# Design review: a minibinder for a putative zinc protease domain

The target is a putative ATP-dependent zinc protease domain-containing protein from Rhodospirillales, and the sequence used here may be one domain of it.

Target sequence: MTPRMPVIFGLWAALMTGAASVQADGALKTTGLIETVRIQPEAIDIRAKVDTGAENSSLDTRDWQTFEREGVAWIRFTLRLDNGGRRTLERPLHRMAEIHRAGSTQNRPVVLMTLCVGDIARAVEVNLAERPKLTYRMLLGASFLTGAYVVDVSQSGLTHPTCDEAAK

The site is a surface of strands and loops, together with part of the target's N-terminal region. The binder is an 85-residue helical miniprotein.

Starting binder: DLEAFLKQMKKFADSNDLDRADMLLLTAAFRFQKRRKFKEDKSPNSKKIAYIFEKAAILFEKDPGFAKSVIEKFISDLEELIRSQ

Predicted starting complex, target first:
């Protein structure tokens, strides 16, 4: 169950006071090379390769379609699950990014996603790209890991998602 | 467009679609955190609006998933600041 912070005082005081949630201690935790990531709020678990060489995370998707909802740009995209199933997700479109690959420039949509690894949830930028040759649907980038995890490339499956949100 | 953002936030809050409200708030907060227009505006309420989004982004990173009452207060305070300009 994900706790929702109550309003106690004025907007900023209540928001800052409500951020008195339990914090992990100062010690960095360890991931292996392959870890389960829970995508929130849909509570979708997928395996991701941890990629310390990339700043931002990346999600393999073949299709995406932008649309407008009440004057705000959104993007709908399809996630292929580890079991072969499909899930359609929607997020506000955050920005388009230029990615240099194989001597060319690609434009990729970027969304913000809340990702859970172990007991740590973070909102991070995730670019959407077609990556059919990679084994894992997600590359988990440095923006998620920094300040929370170090990586042991000799291991995998060291974590299981247990974040403080509503369980599925 | 801040007006469009608030209209959509109200719709999600009224329908108790807190997950979509969170997604929209997170995205807006990151965008406004980077916008110099609100930070360079001499209106006192523009600085307060930018500060509210900056703090929301920090709080959401540490503890995602705002309570409905927090979202409603955020909407109400922003609407008041915008109307009082």
């Amino acid at each position: 169950m994900t706790p929702r912070m109550p309003v106690i005082f004025g907007l900023w005081a209540a928001l800052m006071t409500g951020a008195a949630s339990v914090q992990a201690d100062g010690a960095l935790k360890t991931t292996g090379l392959i870890e389960t990531v829970r995508i929130q709020p849909e509570a979708i678990d997928i395996r991701a390769k941890v990629d310390t060489g990339a700043e931002n995370s990346s999600l393999d998707t073949r299709d995406w379609q932008t649309f407008e909802r009440e004057g705000v740009a959104w993007i709908r995209f399809t996630l292929r699950l580890d079991n072969g199933g499909r899930r359609t997700l929607e997020r506000p479109l955050h920005r388009m990014a230029e990615i240099h690959r194989a001597g060319s420039t690609q434009n990729r949509p970027v969304v913000l996603m809340t990702l859970c690894v172990g007991d740590i949830a973070r909102a991070v930028e995730v670019n959407l790209a077609e990556r059919p040759k990679l084994t894992y649907r997600m590359l988990l980038g440095a923006s998620f890991l920094t300040g929370a995890y170090v990586v042991d490339v000799s291991q995998s499956g060291l974590t299981h998602p247990t974040c403080d949100e509503a369980a599925k | 467009d801040l007006e469009a953002f608030l209209k959509q936030m109200k719709k999600f809050a009224d329908s108790n679609d807190l997950d979509r409200a969170d997604m929209l708030l997170l995205t807006a907060a990151f965008r406004f955190q980077k916008r110099r227009k609100f930070k360079e505006d001499k209106s006192p309420n523009s600085k307060k609006i930018a500060y509210i989004f900056e703090k929301a982004a920090i709080l959401f990173e540490k503890d995602p998933g705002f309570a409905k009452s927090v979202i409603e207060k955020f909407i109400s305070d922003l609407e008041e600041l915008i109307r009082s300009q």

At the start, binder helix 1 lies against target R69, E70, V72 and W74. Helix 2 runs across target P41, P92, H94 and L112, while helices 3 and 4 reach the N-terminal region. Every structure and binding effect described here is a computational prediction, not a measurement. Each mutant is made from the current lead, initially the starting binder, and compared with it.

## 1. Positions 24, 67, 70 and 74

The first mutant changes L to F at position 24, A to G at 67, V to I at 70 and F to L at 74. Binder L24 grazes target V72 and P92, and loop residue A67 grazes target R4, M5 and P6. In helix 4, V70 rests on target V7, while F74 has no stable partner.

The combination is predicted to weaken binding greatly and is dropped. It yields no reliable pose. A bulkier side chain at 24 or a looser loop at 67 could be responsible, but the four effects cannot be separated.

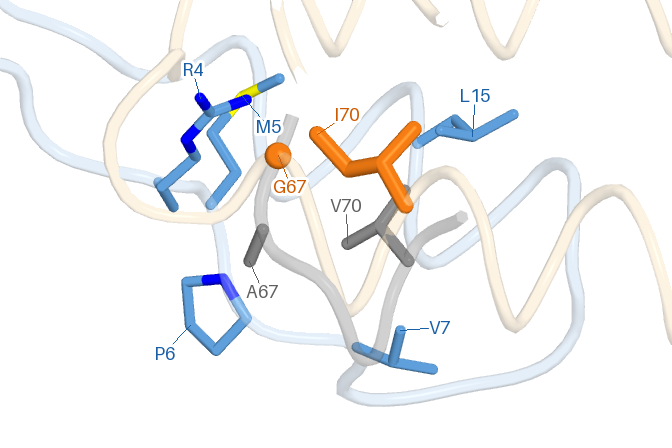
V to I at 70 and A to G at 67, overlaid on the earlier pose near target R4, M5, P6, V7 and L15, with old side chains gray, new ones orange and target residues blue. In every panel, a dashed line is a polar contact in that particular model; some don't hold up in repeat predictions, and the text doesn't count them.

## 2. Position 26

The mutation is L to I at position 26, in helix 2, where the leucine packs against target L112 and A123.

Computed binding goes up sharply, and this mutant becomes the current lead. I26 touches target I8 and L112, and the binder shifts. Binder F5 now meets target V72, and M23 and L24 meet target W74, while L18 leaves target R4 and T27 leaves target P92 and H94. Isoleucine branches closer to the backbone than leucine, which may let the helices settle into better hydrophobic packing.

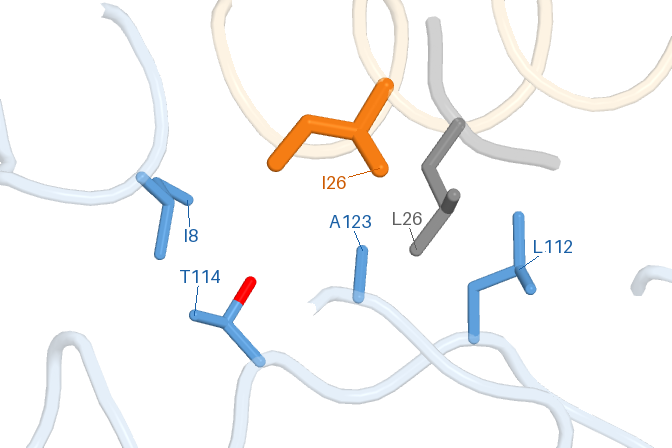
L to I at 26, with target I8, L112, T114 and A123.

## 3. Position 34

This mutant changes K to Y at position 34. In the current lead, this helix 2 lysine sits near target R95, another positive charge.

The calculation strongly disfavors the tyrosine, so K34 stays. No convincing pose emerges, even though a possible repulsion is gone. This spot may suit a flexible, charged chain better than a rigid ring; in the starting pose, K34 forms a salt bridge with target E125.

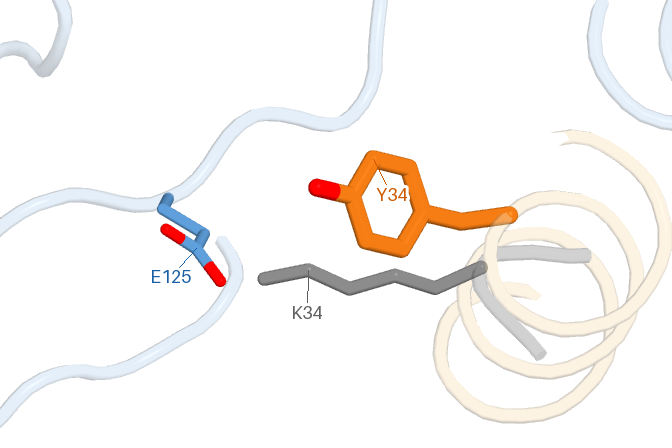
K to Y at 34, overlaid on the earlier pose beside target E125.

## 4. Position 15

Here the change is S to R at position 15, a helix 1 residue with no lasting target contact.

The mutant ranks far lower and is set aside. Its placement on the target is uncertain, and the serine's contacts offer no explanation. A long, positive side chain may be hard to accommodate among its present neighbors.

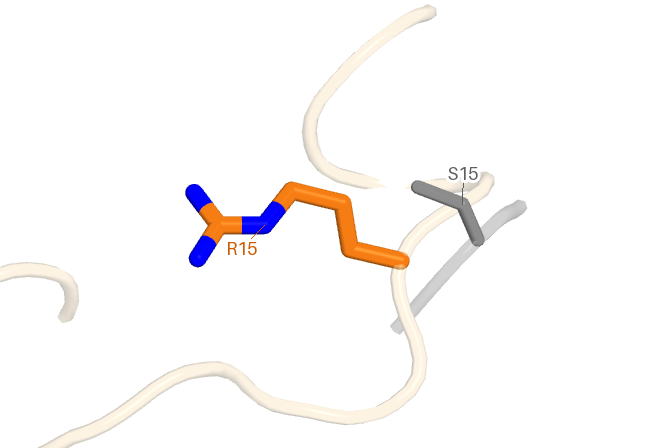
S to R at 15, overlaid on the earlier pose, with no target residue close enough to draw.

## 5. Positions 20, 34, 60 and 67

The mutations are R to G at position 20, K to R at 34, F to N at 60 and A to K at 67. Binder R20 packs on target W74 and pairs with E90, close to the positive R69. Binder K34 is near target R95, F60 touches target F9, and A67 has no regular partner.

Computed binding is essentially unchanged, and the lead is retained. G20, N60 and K67 hold no contacts, while R34 packs against target R95 despite their shared charge. In a shifted pose, binder T27 gains target P92 and F30 gains A123. Binder R31 loses a hydrogen bond to target H94, and F32 and F53 leave target M16. Gains and losses may roughly cancel.

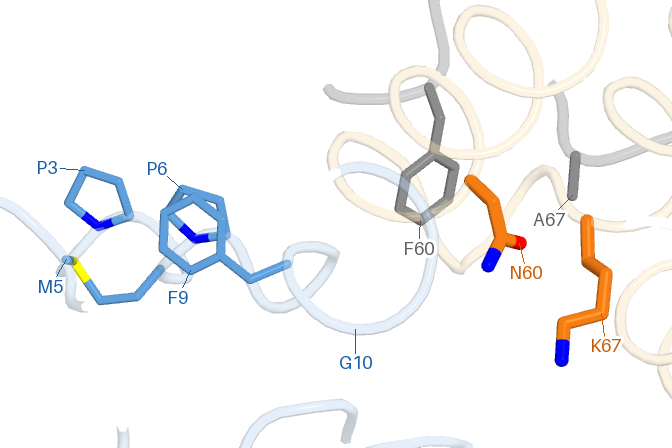
F to N at 60 and A to K at 67, with target P3, M5, P6, F9 and G10.

## 6. Position 8

This mutant changes Q to I at position 8, in helix 1. The glutamine hydrogen-bonds to target W74 and the backbone of R69, and packs against R69 and V72.

It is predicted to bind far more weakly and is not kept. The calculation finds no dependable pose. Isoleucine cannot make those side-chain hydrogen bonds, which probably help locate helix 1 in this lead.

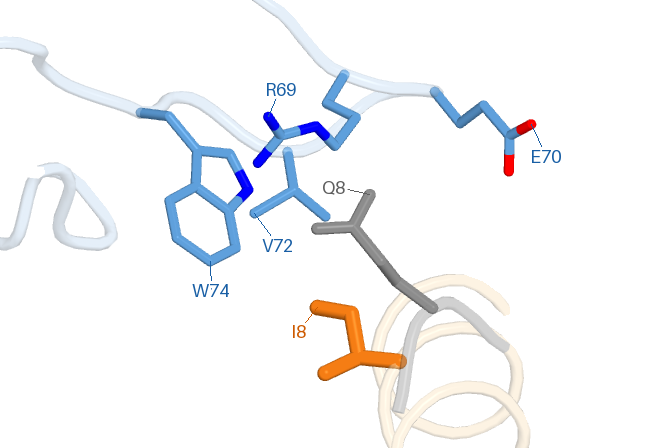
Q to I at 8, overlaid on the earlier pose with target R69, E70, V72 and W74.

## 7. Position 5

The mutation is F to W at position 5, where the helix 1 phenylalanine lies on target V72.

The tryptophan is predicted to strengthen binding and joins the lead. W5 itself only brushes target V72, but the binder moves: T27 regains target P92 and H94, and F60 reaches target A123. Binder R31 loses a hydrogen bond to target H94, and F32 and F53 lose target M16. The larger ring may act indirectly, by reseating the binder on the strands.

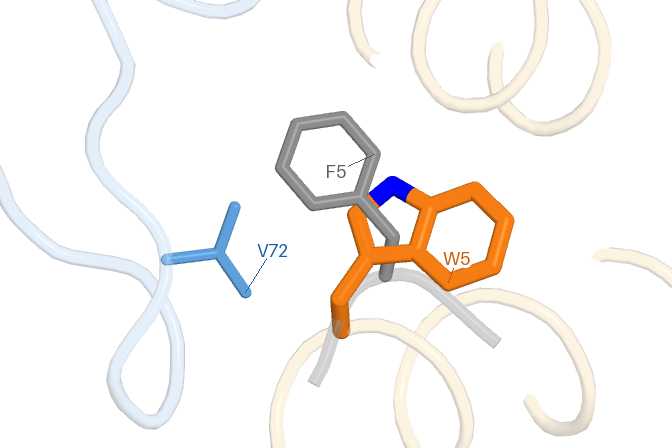
F to W at 5, beside target V72.

## 8. Position 8

The change is Q to A at position 8. In the current lead, the glutamine still hydrogen-bonds to target W74 and the R69 backbone and packs on R69 and V72.

Computed binding drops steeply, so Q8 remains. Again there is no reliable pose. Since small and bulky nonpolar replacements both fare poorly, lost hydrogen bonding is a likelier cause than crowding in this arrangement of helix 1.

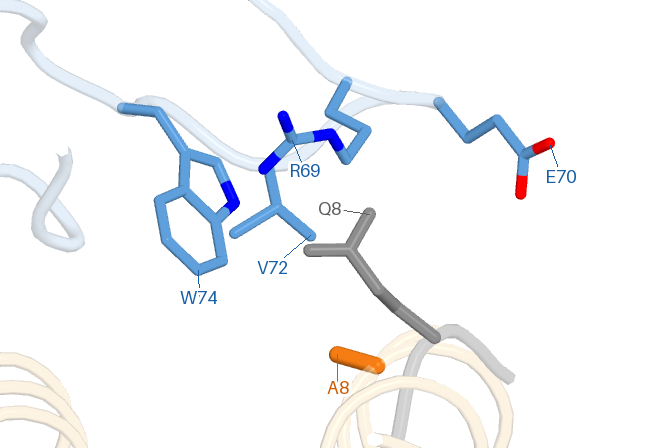
Q to A at 8, overlaid on the earlier pose with target R69, E70, V72 and W74.

## 9. Position 23

This mutant changes M to A at position 23. From helix 2, the methionine reaches target P41, W74, R91 and P92.

The alanine ranks much lower and is discarded. It makes only glancing contact with target R91 and P92, and the pose moves. Methionine's long, flexible, nonpolar chain probably fills a space that a methyl group leaves empty.

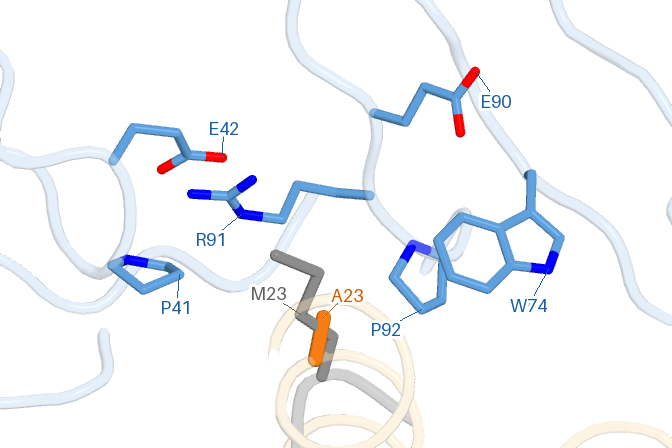
M to A at 23, with target P41, E42, W74, E90, R91 and P92.

## 10. Position 35

The mutation is R to E at position 35, a helix 2 residue without a stable target partner.

The two designs rank about level, and the lead keeps R35. The glutamate finds no partner either, which probably explains why reversing the charge matters so little.

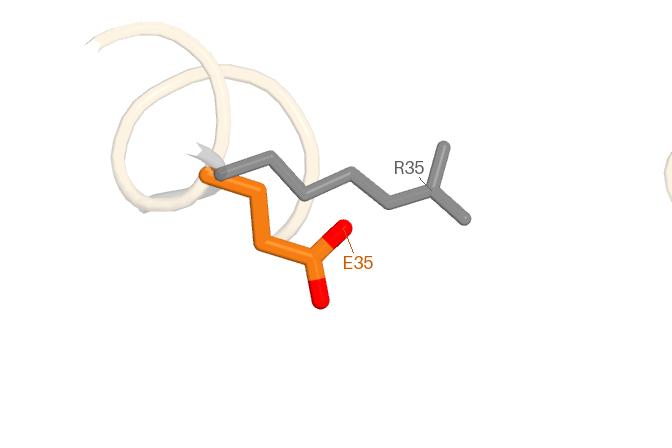
R to E at 35, with no target residue near enough to show.

## 11. Positions 4, 8, 12 and 15

Helix 1 takes four mutations: A to T at position 4, Q to A at 8, F to S at 12 and S to R at 15. Binder A4 skims target E70, G71 and V72. Binder Q8 hydrogen-bonds to target W74 and the R69 backbone, F12 packs on target W74, and S15 has no steady partner.

This set is favored by the calculation and becomes the current lead. T4 packs on target G71, A8 lightly touches target E70 and V72, and S12 makes no lasting contact. R15 forms a salt bridge with target E70, replacing the one from binder K11. As the pose shifts, W5 settles on target V72 and P92, and L24 gains V72.

Both A8 and R15 are strongly disfavored as single mutations in earlier leads. Here, smaller residues at 8 and 12 may let helix 1 take a new position where the arginine is useful and the glutamine unnecessary. No one mutation can take the credit.

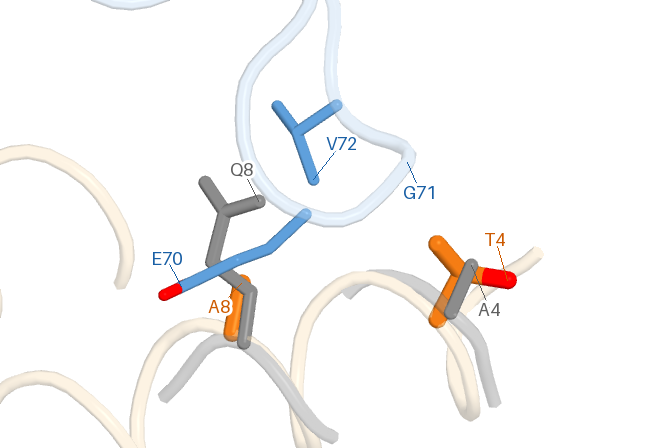
Q to A at 8 and A to T at 4, with the old binder overlaid on the new pose by target E70, G71 and V72.

## 12. Positions 5, 19, 20 and 51

The changes are W to Y at position 5, D to V at 19, R to E at 20 and Y to E at 51. Binder W5 covers target V72 and P92, D19 touches target P41, R20 packs on target R69 and W74, and Y51 grazes target W12.

This mutant is predicted to bind much more weakly and is dropped. V19 keeps target P41, and E20 keeps its packing and adds a salt bridge with target R69. However, Y5 loses target P92 and E51 has no partner. The shifted binder gains contacts with target F9 and W12, but R15 loses target E70, T27 loses H94, and R31 loses its hydrogen bond to the target L93 backbone. These losses may outweigh the new charge pair, though the responsible mutation is unknown.

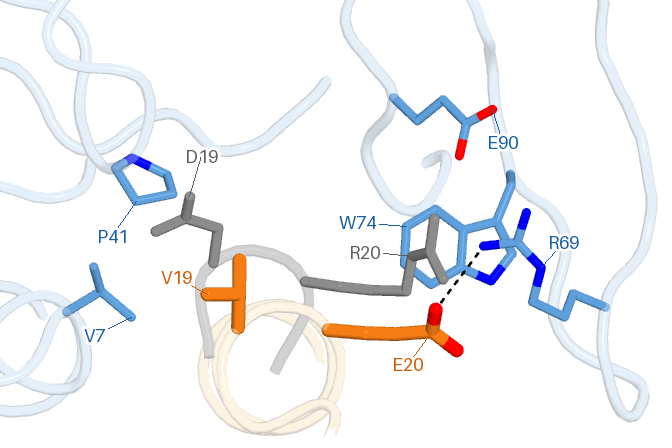
R to E at 20 and D to V at 19, with target V7, P41, R69, W74 and E90.

## 13. Positions 52, 54, 59 and 63

This mutant changes I to L at position 52, E to Q at 54 and L to I at 59 in helix 3, and D to E at 63 in the following loop. Only E54 has a stable contact, with target M16.

Computed binding goes down, and the lead stands. Q54 loses its contact, but in the altered pose L52 meets target W12 and M16, I59 meets I8, L11, W12 and L15, and E63 meets I8. Binder V70 also gains target W12. The added packing does not explain the decline, but suggests that more contact with this N-terminal region need not help.

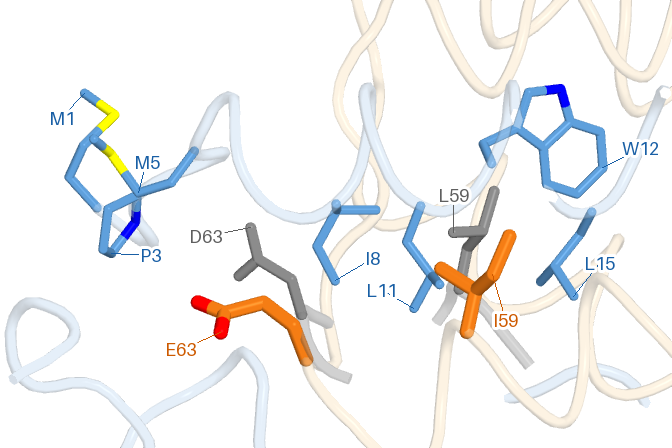
L to I at 59 and D to E at 63, with target M1, P3, M5, I8, L11, W12 and L15.

## 14. Position 77

The mutation is D to N at position 77, in helix 4, where the aspartate holds no target contact.

The calculation disfavors it heavily, and D77 is kept. N77 brushes target V7, I8 and L11. The pose shifts, with binder L59 gaining target L15 and F60 losing target T114. The charge may help maintain the binder's fold or orientation, but the contacts leave the cause open.

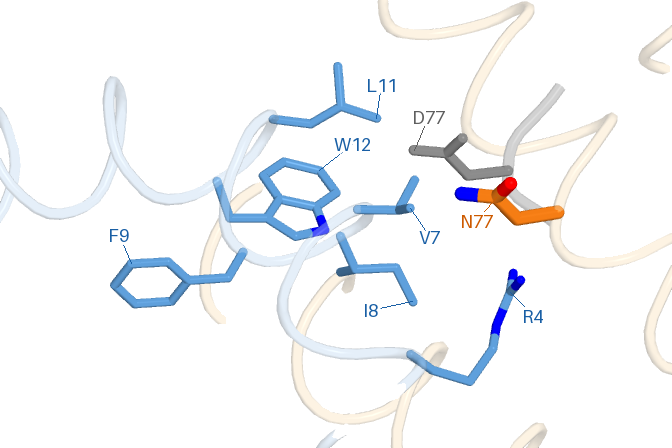
D to N at 77, with target R4, V7, I8, F9, L11 and W12.

## 15. Position 73

Here the change is K to A at position 73, also in helix 4 and without a regular target partner.

The mutant ranks far below the lead and is not carried forward. A73 just reaches target V7, which does not account for so large a drop. A role for the lysine within the binder is possible.

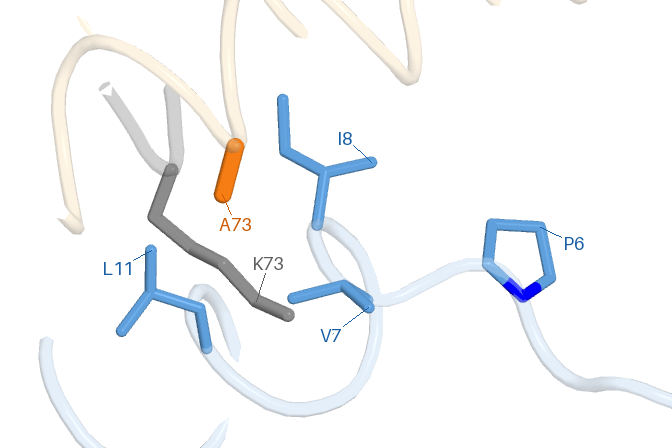
K to A at 73, with target P6, V7, I8 and L11.

## 16. Position 4

This mutant changes T to K at position 4, where the helix 1 threonine packs on target G71.

Predicted binding hardly moves, so T4 stays. K4 only skims target E70, G71 and V72, and binder L24 loses target V72. This peripheral position appears to tolerate either polar side chain.

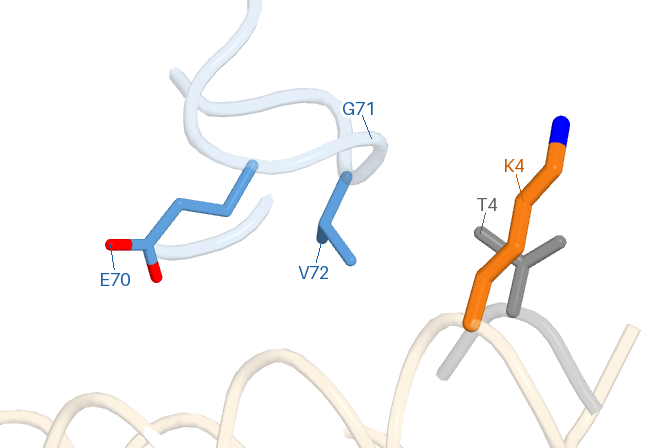
T to K at 4, with target E70, G71 and V72.

## The resulting design

Mutant 11 is the best design overall. It carries T4, W5, A8, S12, R15 and I26, ranks far above the start, and has a confidently predicted interface.

Final binder: DLETWLKAMKKSADRNDLDRADMLLITAAFRFQKRRKFKEDKSPNSKKIAYIFEKAAILFEKDPGFAKSVIEKFISDLEELIRSQ

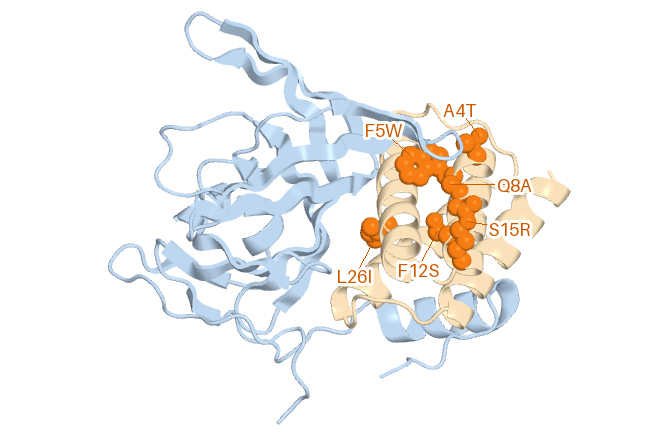
The final complex, with the target pale blue, the binder pale orange and side chains that differ from the start as orange spheres.

## What this target wants

The predictions favor hydrophobic packing around target V72, W74 and P92. Binder position 23 calls for a long nonpolar chain such as methionine, flanked in the model by L24 and T27, and tryptophan is preferred to phenylalanine at 5. Isoleucine is preferred to leucine at 26, although it has no steady contact in the final pose. Further along, binder F30 packs on target L112 and A123, and F60 on T114 and A123.

Polar contacts border this surface. Binder R15 pairs with target E70, E61 pairs with target R122, and R31 hydrogen-bonds to the backbone of target L93 and H94. Helix 1 is best treated as a unit: the calculation favors Q8 alongside F12 and S15, but accepts A8 with T4, S12 and R15.

The predictions argue against alanine at 23, tyrosine at 34, and removing the charges of K73 or D77, despite their lack of steady target contacts. Mutants that add a salt bridge to target R69 or more packing on the N-terminal helix also rank lower, though each includes other changes. Positions 4 and 35 appear to offer the most freedom.